Shaping a minibinder against Peroxin-7

Peroxin-7 is a receptor that helps bring proteins into the peroxisome, and the target here is the Coemansia protein, or possibly one domain of it. The site is a surface of loops and strands that mixes acidic side chains with hydrophobic ones. Every structure and binding outcome below comes from computation, with nothing measured in the laboratory.

Target sequence: MALSETKRMARAHSAAVHSLAIDNIEHRYLLSTGADISIQLYDLNNFEQTATCSRQVAPTSQIAANTASTHTRLVSGIDWYPLDNGMFTTSSFDHTLRVWDAESMTEACQFDLESRVFSHCMSYTGGHALIAATDESAHIRLCDLRTGSFAQSLLAHHSGSMAAAWSPEQPFVLASGGIDGTLKLWDIRRADSQLCSFGHSGDSEASPSDSSSTAIGGSMVVEL

Starting binder, 87 residues: MSKTFTLEELRRMAEEAERLADSKDPEDKRRGAEIAREALMFIRDVLKYEGYRLSPEEREAYRQLMLRFRRALKRLVGGAEPFILLD

The binder meets the site with its second and third helices and its C-terminal tail. On helix 2, R44, L47 and K48 lie against target I25 and E26. On helix 3, R70, R71 and K74 form salt bridges to the acidic group of target D84, D101 and E103. The tail, from F83 onward, reaches target M87, L145 and R146. Mutations always refer to the binder, and each design is compared with the parent, the best design up to that point.

Once E60K+F83W+L86T is made, the predicted interaction with the target is undermined. In the tail, W83 keeps the old phenylalanine's contacts with target M87 and D101, adds A108 and hydrogen bonds to the backbone of G86. T86, however, gives up leucine's packing on target H128 and R146 for a backbone hydrogen bond to R146. Position 60, on helix 3, has no steady contact either way. The lost packing may outweigh the gains, and the parent stays.

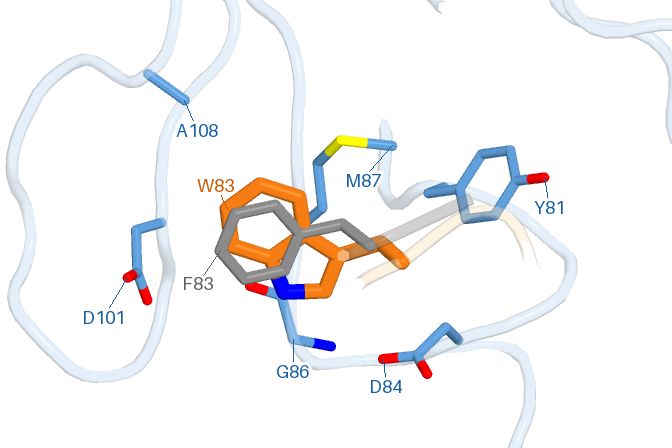
F83W near target G86, M87, D101 and A108, with the old side chain in gray, the new one in orange and target residues in blue. Each close-up shows one of several predicted models, with close polar atoms joined by dashes; the text goes by what most predictions agree on, which may be fewer bonds.

Binding-wise, the R63K+R70M+L86K variant is predicted to be badly impaired. It has no reliable placement on the target, so only the old contacts can guide us. Binder R70 pairs with target D84 and hydrogen bonds to N85, a role that methionine cannot fill. R63 loses the guanidinium group with which it faced target Y29, and K86 would put a positive charge near target R146.

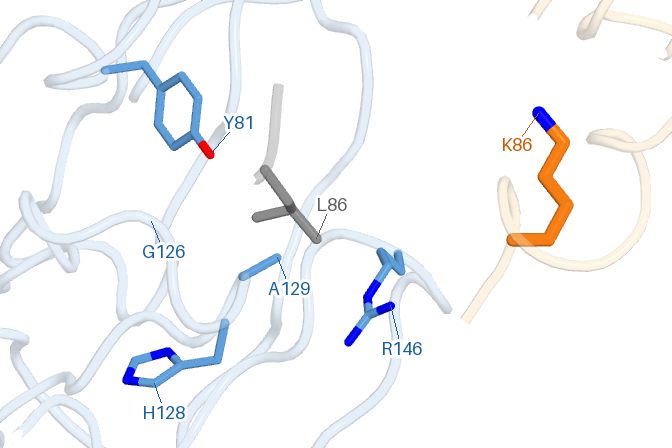
L86K, laid onto the parent's pose, near target H128 and R146.

Predicted binding with L47M+R63D+L86W worsens sharply. Again the model cannot settle on a bound arrangement. L47 had rested on target E26, R63 had bonded to target Y29, and L86 had packed on target H128 and R146. An aspartate near E26 might be repelled, or tryptophan might crowd the tail, but neither can be confirmed.

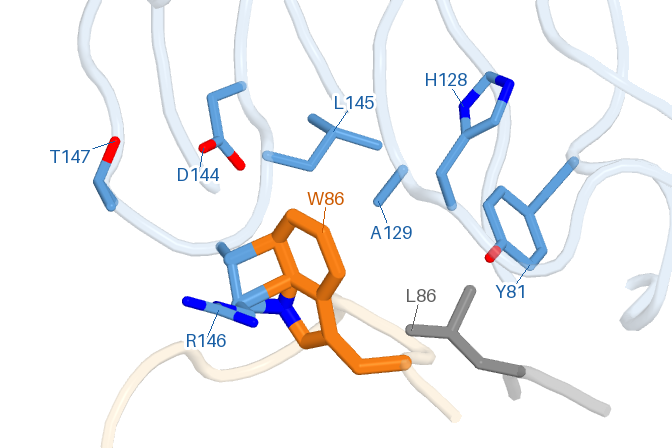
L86W near target Y81, H128 and R146.

In the event of A80L+L85F+D87S, affinity for the target is expected to increase. In the tail, A80 only grazed target C109 and L145, whereas the longer L80 packs on both and on V99, plausibly burying more hydrophobic surface. F85 lies on target D84 as leucine did. S87 keeps the backbone hydrogen bond to target G126 and adds one to the backbone of T125. This design becomes the parent.

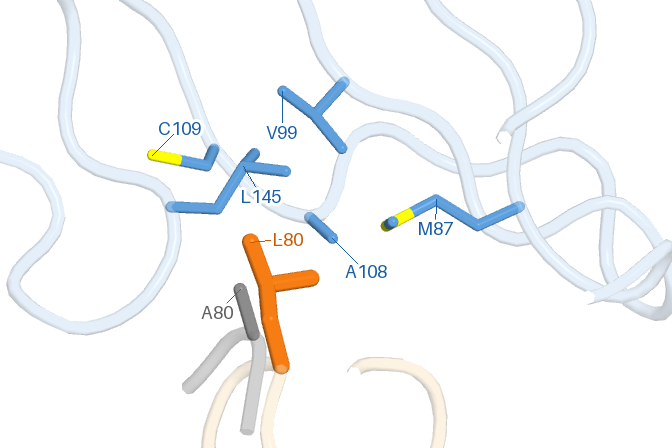
A80L beside target V99, C109 and L145.

Here R63K+L80E+L86V is examined, and modelled binding is diminished by it. K63 gains a salt bridge to target E26 and still bonds to Y29, but the binder shifts. E80 leaves the hydrophobic patch that leucine covered, and the shorter V86 no longer packs on target G126 and H128. The new ion pair apparently cannot make up for a looser tail.

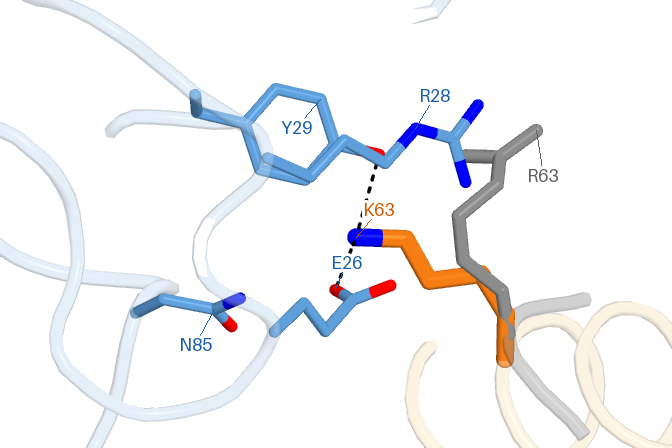
R63K near target E26, R28 and Y29.

Once R44L+M66L+P82R is made, the computed interaction is strengthened. P82 had no steady contact, but R82 forms a salt bridge with target D101, which suits this acidic region. L44 gives up arginine's hydrogen bond to the backbone of target L83 and packs on I25 and D84. Position 66, on helix 3, remains peripheral. Binder I84 gains a backbone hydrogen bond to target D84, while L80 retains only its packing on C109. These mutations are carried forward together.

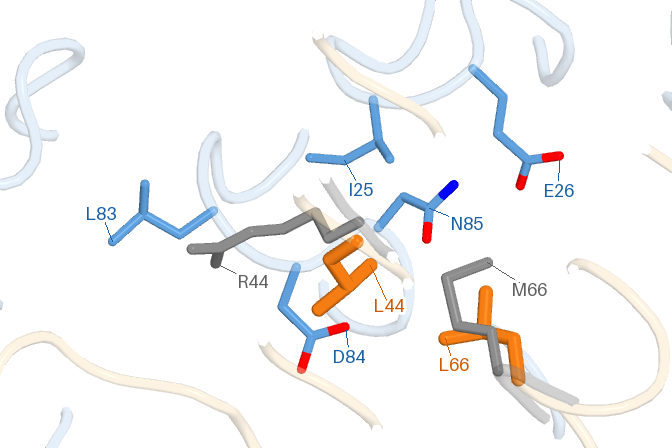
R44L and M66L near target I25, E26, D84 and N85.

The L47Q+R71K+R82Q variant is predicted to be severely impaired in binding. Q47 still lies on target E26, but K71 fails to keep arginine's salt bridge to target E103, and neutral Q82 loses the one to D101. Since lysine retains the charge, the reach and shape of R71 may matter too.

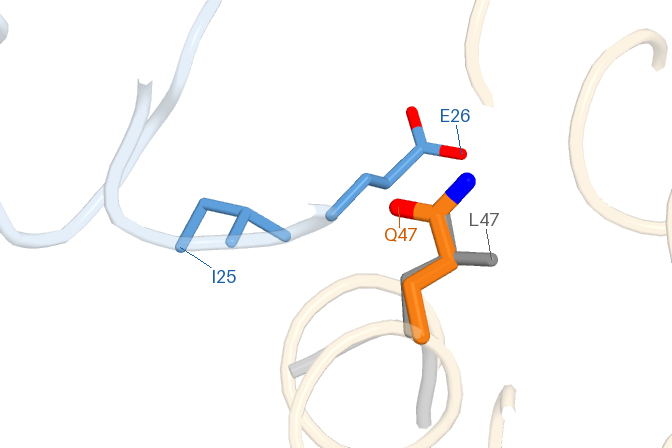
L47Q beside target I25 and E26.

Modelled binding with L44E+F83H+F85Y worsens greatly. E44 places a negative charge beside target D84. H83 hydrogen bonds to that aspartate but loses phenylalanine's packing on target D101 and A108. In this parent, F85 nestles among target Y81, M87, A129, L145 and R146, whereas Y85 lies only on D84. The largely hydrophobic pocket may have no room or partner for a hydroxyl.

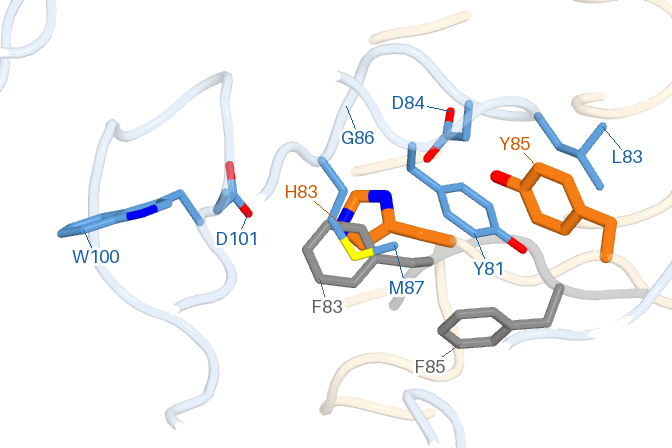
F83H and F85Y near target Y81, D84, M87 and D101.

With L67M+R70K+I84Y, predicted affinity falls steeply. On helix 3, M67 gains packing on target E103, and K70 keeps the salt bridge to target D84 but loses the hydrogen bond to N85. Y84 bonds to the backbone of target L83, replacing the bonds from its own backbone to Y81 and D84. Neighbouring binder F85 slips off target A129 and L145, suggesting that the bulkier residue disturbs the tail.

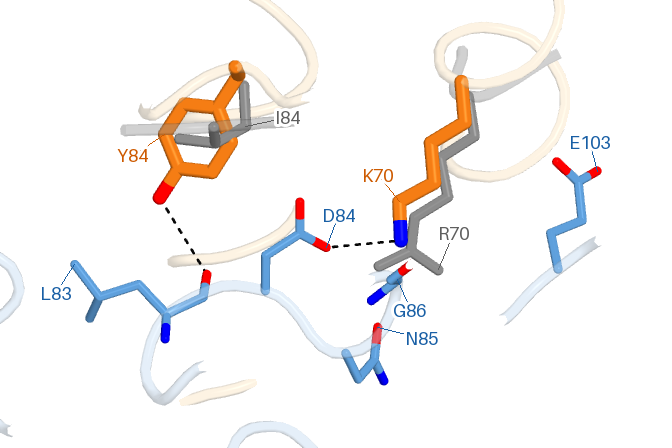
R70K and I84Y near target L83, D84 and N85.

Here K74Q+L80E+R82S is examined, and computed binding is greatly diminished. No dependable complex emerges. In the parent, K74 pairs with target D101 and E103, R82 with D101, and L80 packs on target C109. Removing those positive charges while adding a negative one probably makes the binder a poor match for this acidic surface.

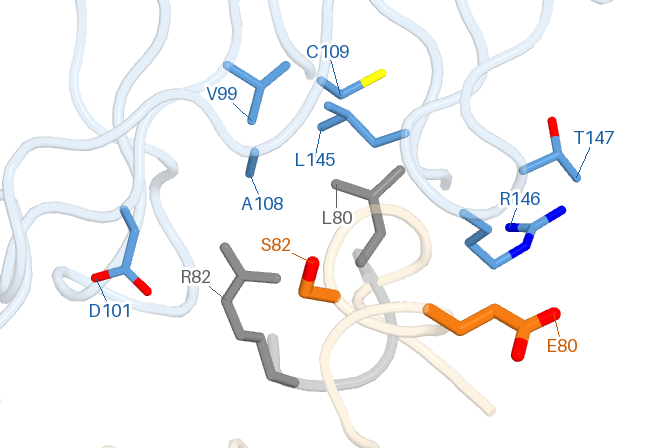
L80E and R82S, laid onto the parent's pose, near target D101, C109 and L145.

Once L44Y+K48R+L80R is made, the predicted interaction is heavily undermined. Y44 keeps leucine's packing and adds a hydrogen bond to target D84, and R80 stays on target C109 while bonding to the backbone of R146. R48 still bonds to the backbone of target P82 but leaves I25. Elsewhere, binder K74 loses target E103 and binder I84 loses target D84, so the new bonds seem to come at the expense of existing ones.

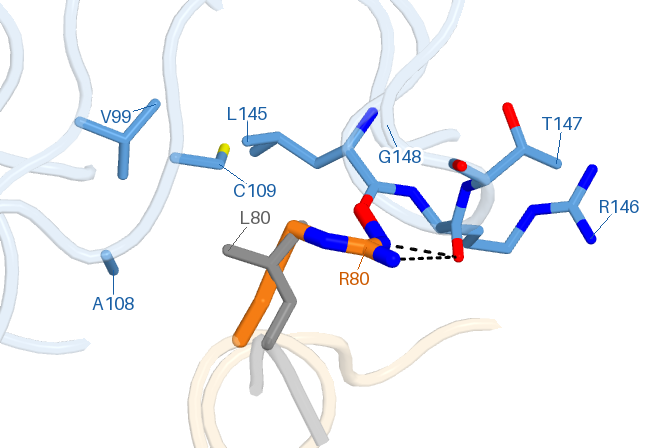
L80R near target C109, L145 and R146.

Binding-wise, the E60K+R82W+F85Y variant is expected to be impaired. K60 makes no steady contact, where glutamate barely reached target R28. W82 packs on target D101 but cannot form arginine's salt bridge. Y85 again sits outside the phenylalanine pocket, only brushing target D84, which supports the idea that the hydroxyl fits poorly there.

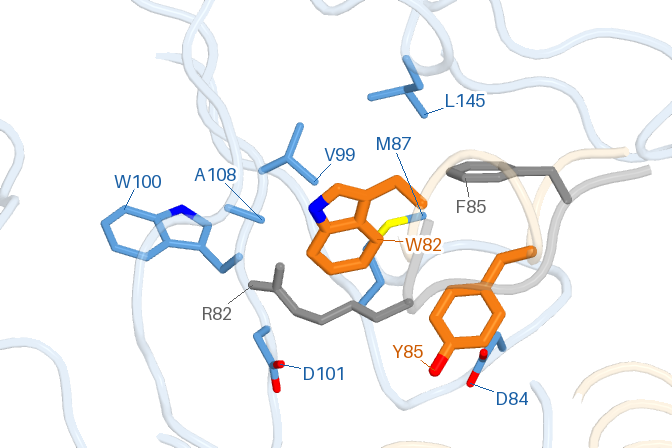
F85Y and R82W near target D84, M87 and D101.

Predicted binding with E38D+M41I+F69L improves. Positions 38 and 41 on helix 2 and position 69 on helix 3 have no steady contact with the target before or after, so the contacts do not explain the gain. An effect on the binder's own helices is possible. This design becomes the parent.

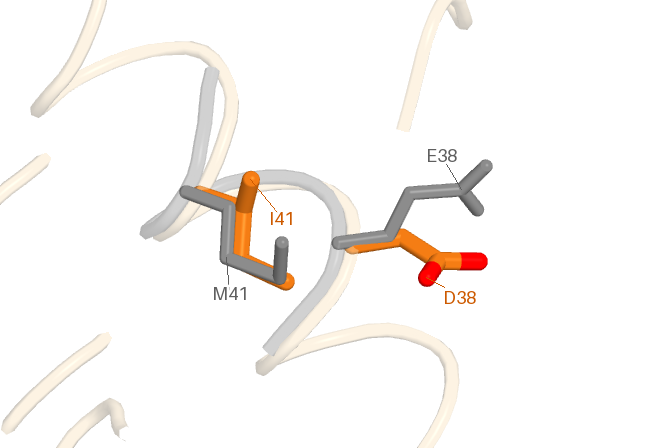
E38D and M41I, with no target residue close enough to be drawn.

In the event of R70K+K74S+R82K, affinity is predicted to decrease greatly. The lysines at 70 and 82 keep the salt bridges to target D84 and D101, although K70 again misses N85. The short, neutral S74 loses both target D101 and E103, making it the likeliest, though unproven, source of the decline.

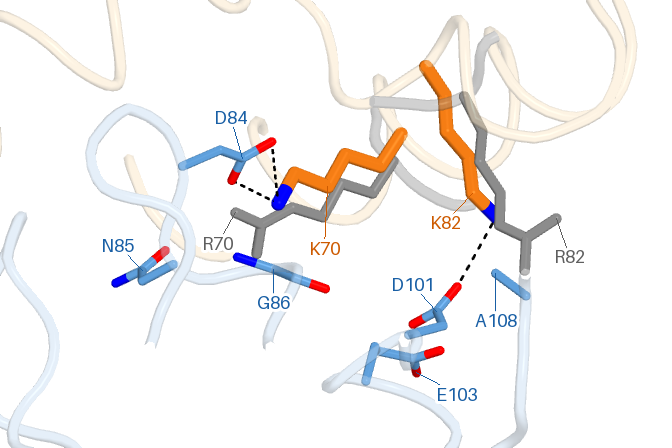
R70K and R82K near target D84, N85 and D101.

Here L44H+R82I+F83N is examined, and modelled binding is much diminished by it. H44 keeps its packing and hydrogen bonds to target D84, but the tail rearranges. I82 abandons target D101 for Y81, M87 and L145, where binder F85 had packed. The small, polar N83 leaves the surface that phenylalanine covered and only skims target R146. Binder E81 also ends up near the like charge of target D84.

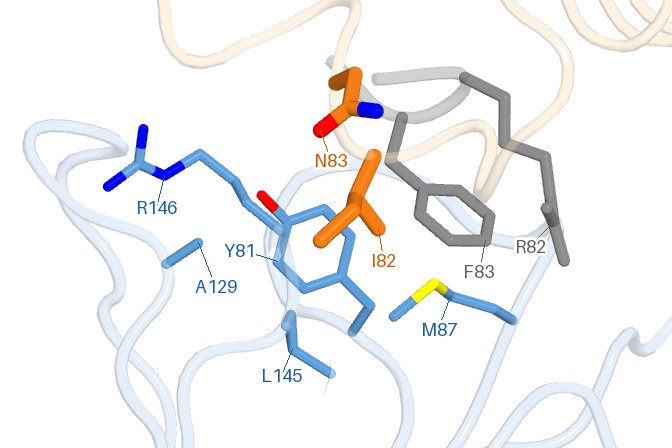
F83N and R82I near target Y81, M87 and L145, with the old binder laid onto the new pose.

Once L44R+L67I+L80S is made, the computed interaction is strongly undermined. R44 regains its hydrogen bond to the backbone of target L83 but stops packing on D84, and I67 hardly reaches target E103. S80 trades packing on target C109 for hydrogen bonds to the backbone of L145 and R146. Binder F85 also loses target M87. Polar bonds again seem a poor exchange for leucine packing.

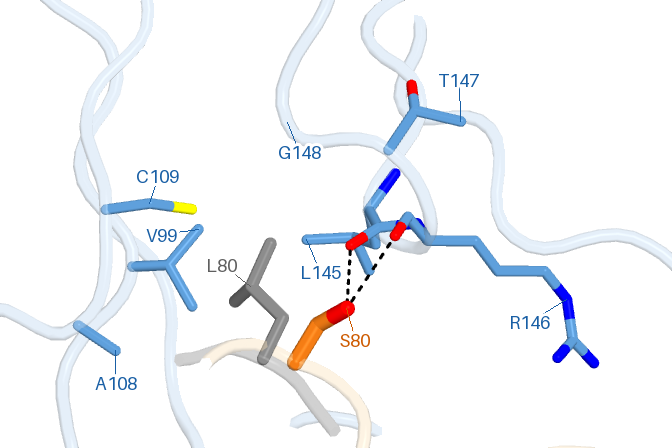
L80S near target C109, L145 and R146.

The best design overall is therefore the one that added E38D+M41I+F69L, on top of A80L+L85F+D87S and R44L+M66L+P82R. It is predicted to bind far better than the start, with a confidently modelled interface.

Final binder: MSKTFTLEELRRMAEEAERLADSKDPEDKRRGAEIARDALIFILDVLKYEGYRLSPEEREAYRQLLLRLRRALKRLVGGLERFIFLS

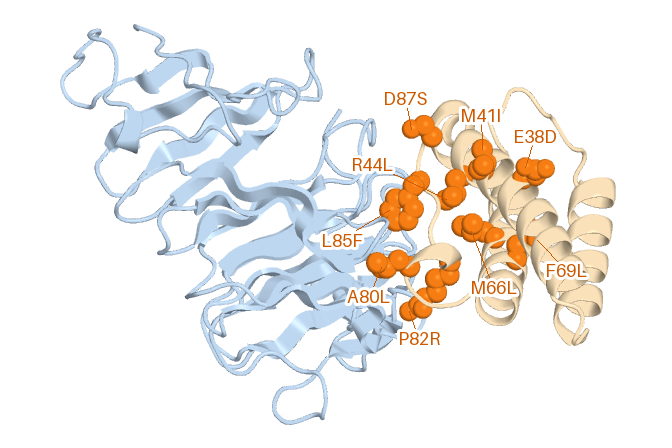
The final complex, with the target in pale blue, the binder in pale orange and side chains that differ from the start as orange spheres.

Because the mutations came in groups, the preference at any single position is an inference. The predictions favor positive side chains facing the target's acids: binder R70 for D84 and N85, R71 for E103, K74 for D101 and E103, and R82 for D101. In the tail, they favor L80 on target C109, F83 on target G86, M87, D101 and A108, and F85 in the pocket around target Y81, M87, A129 and L145, flanked by binder I84 and L86. On helix 2, they favor L44, L47 and K48 over target I25 and E26.

The predictions argue against neutralizing those positive residues or swapping the arginines for lysine, against an acid near target D84, against polar or charged residues at binder position 80, and against tyrosine at 85. Throughout, they favor keeping hydrophobic packing and established salt bridges over trading them for new hydrogen bonds.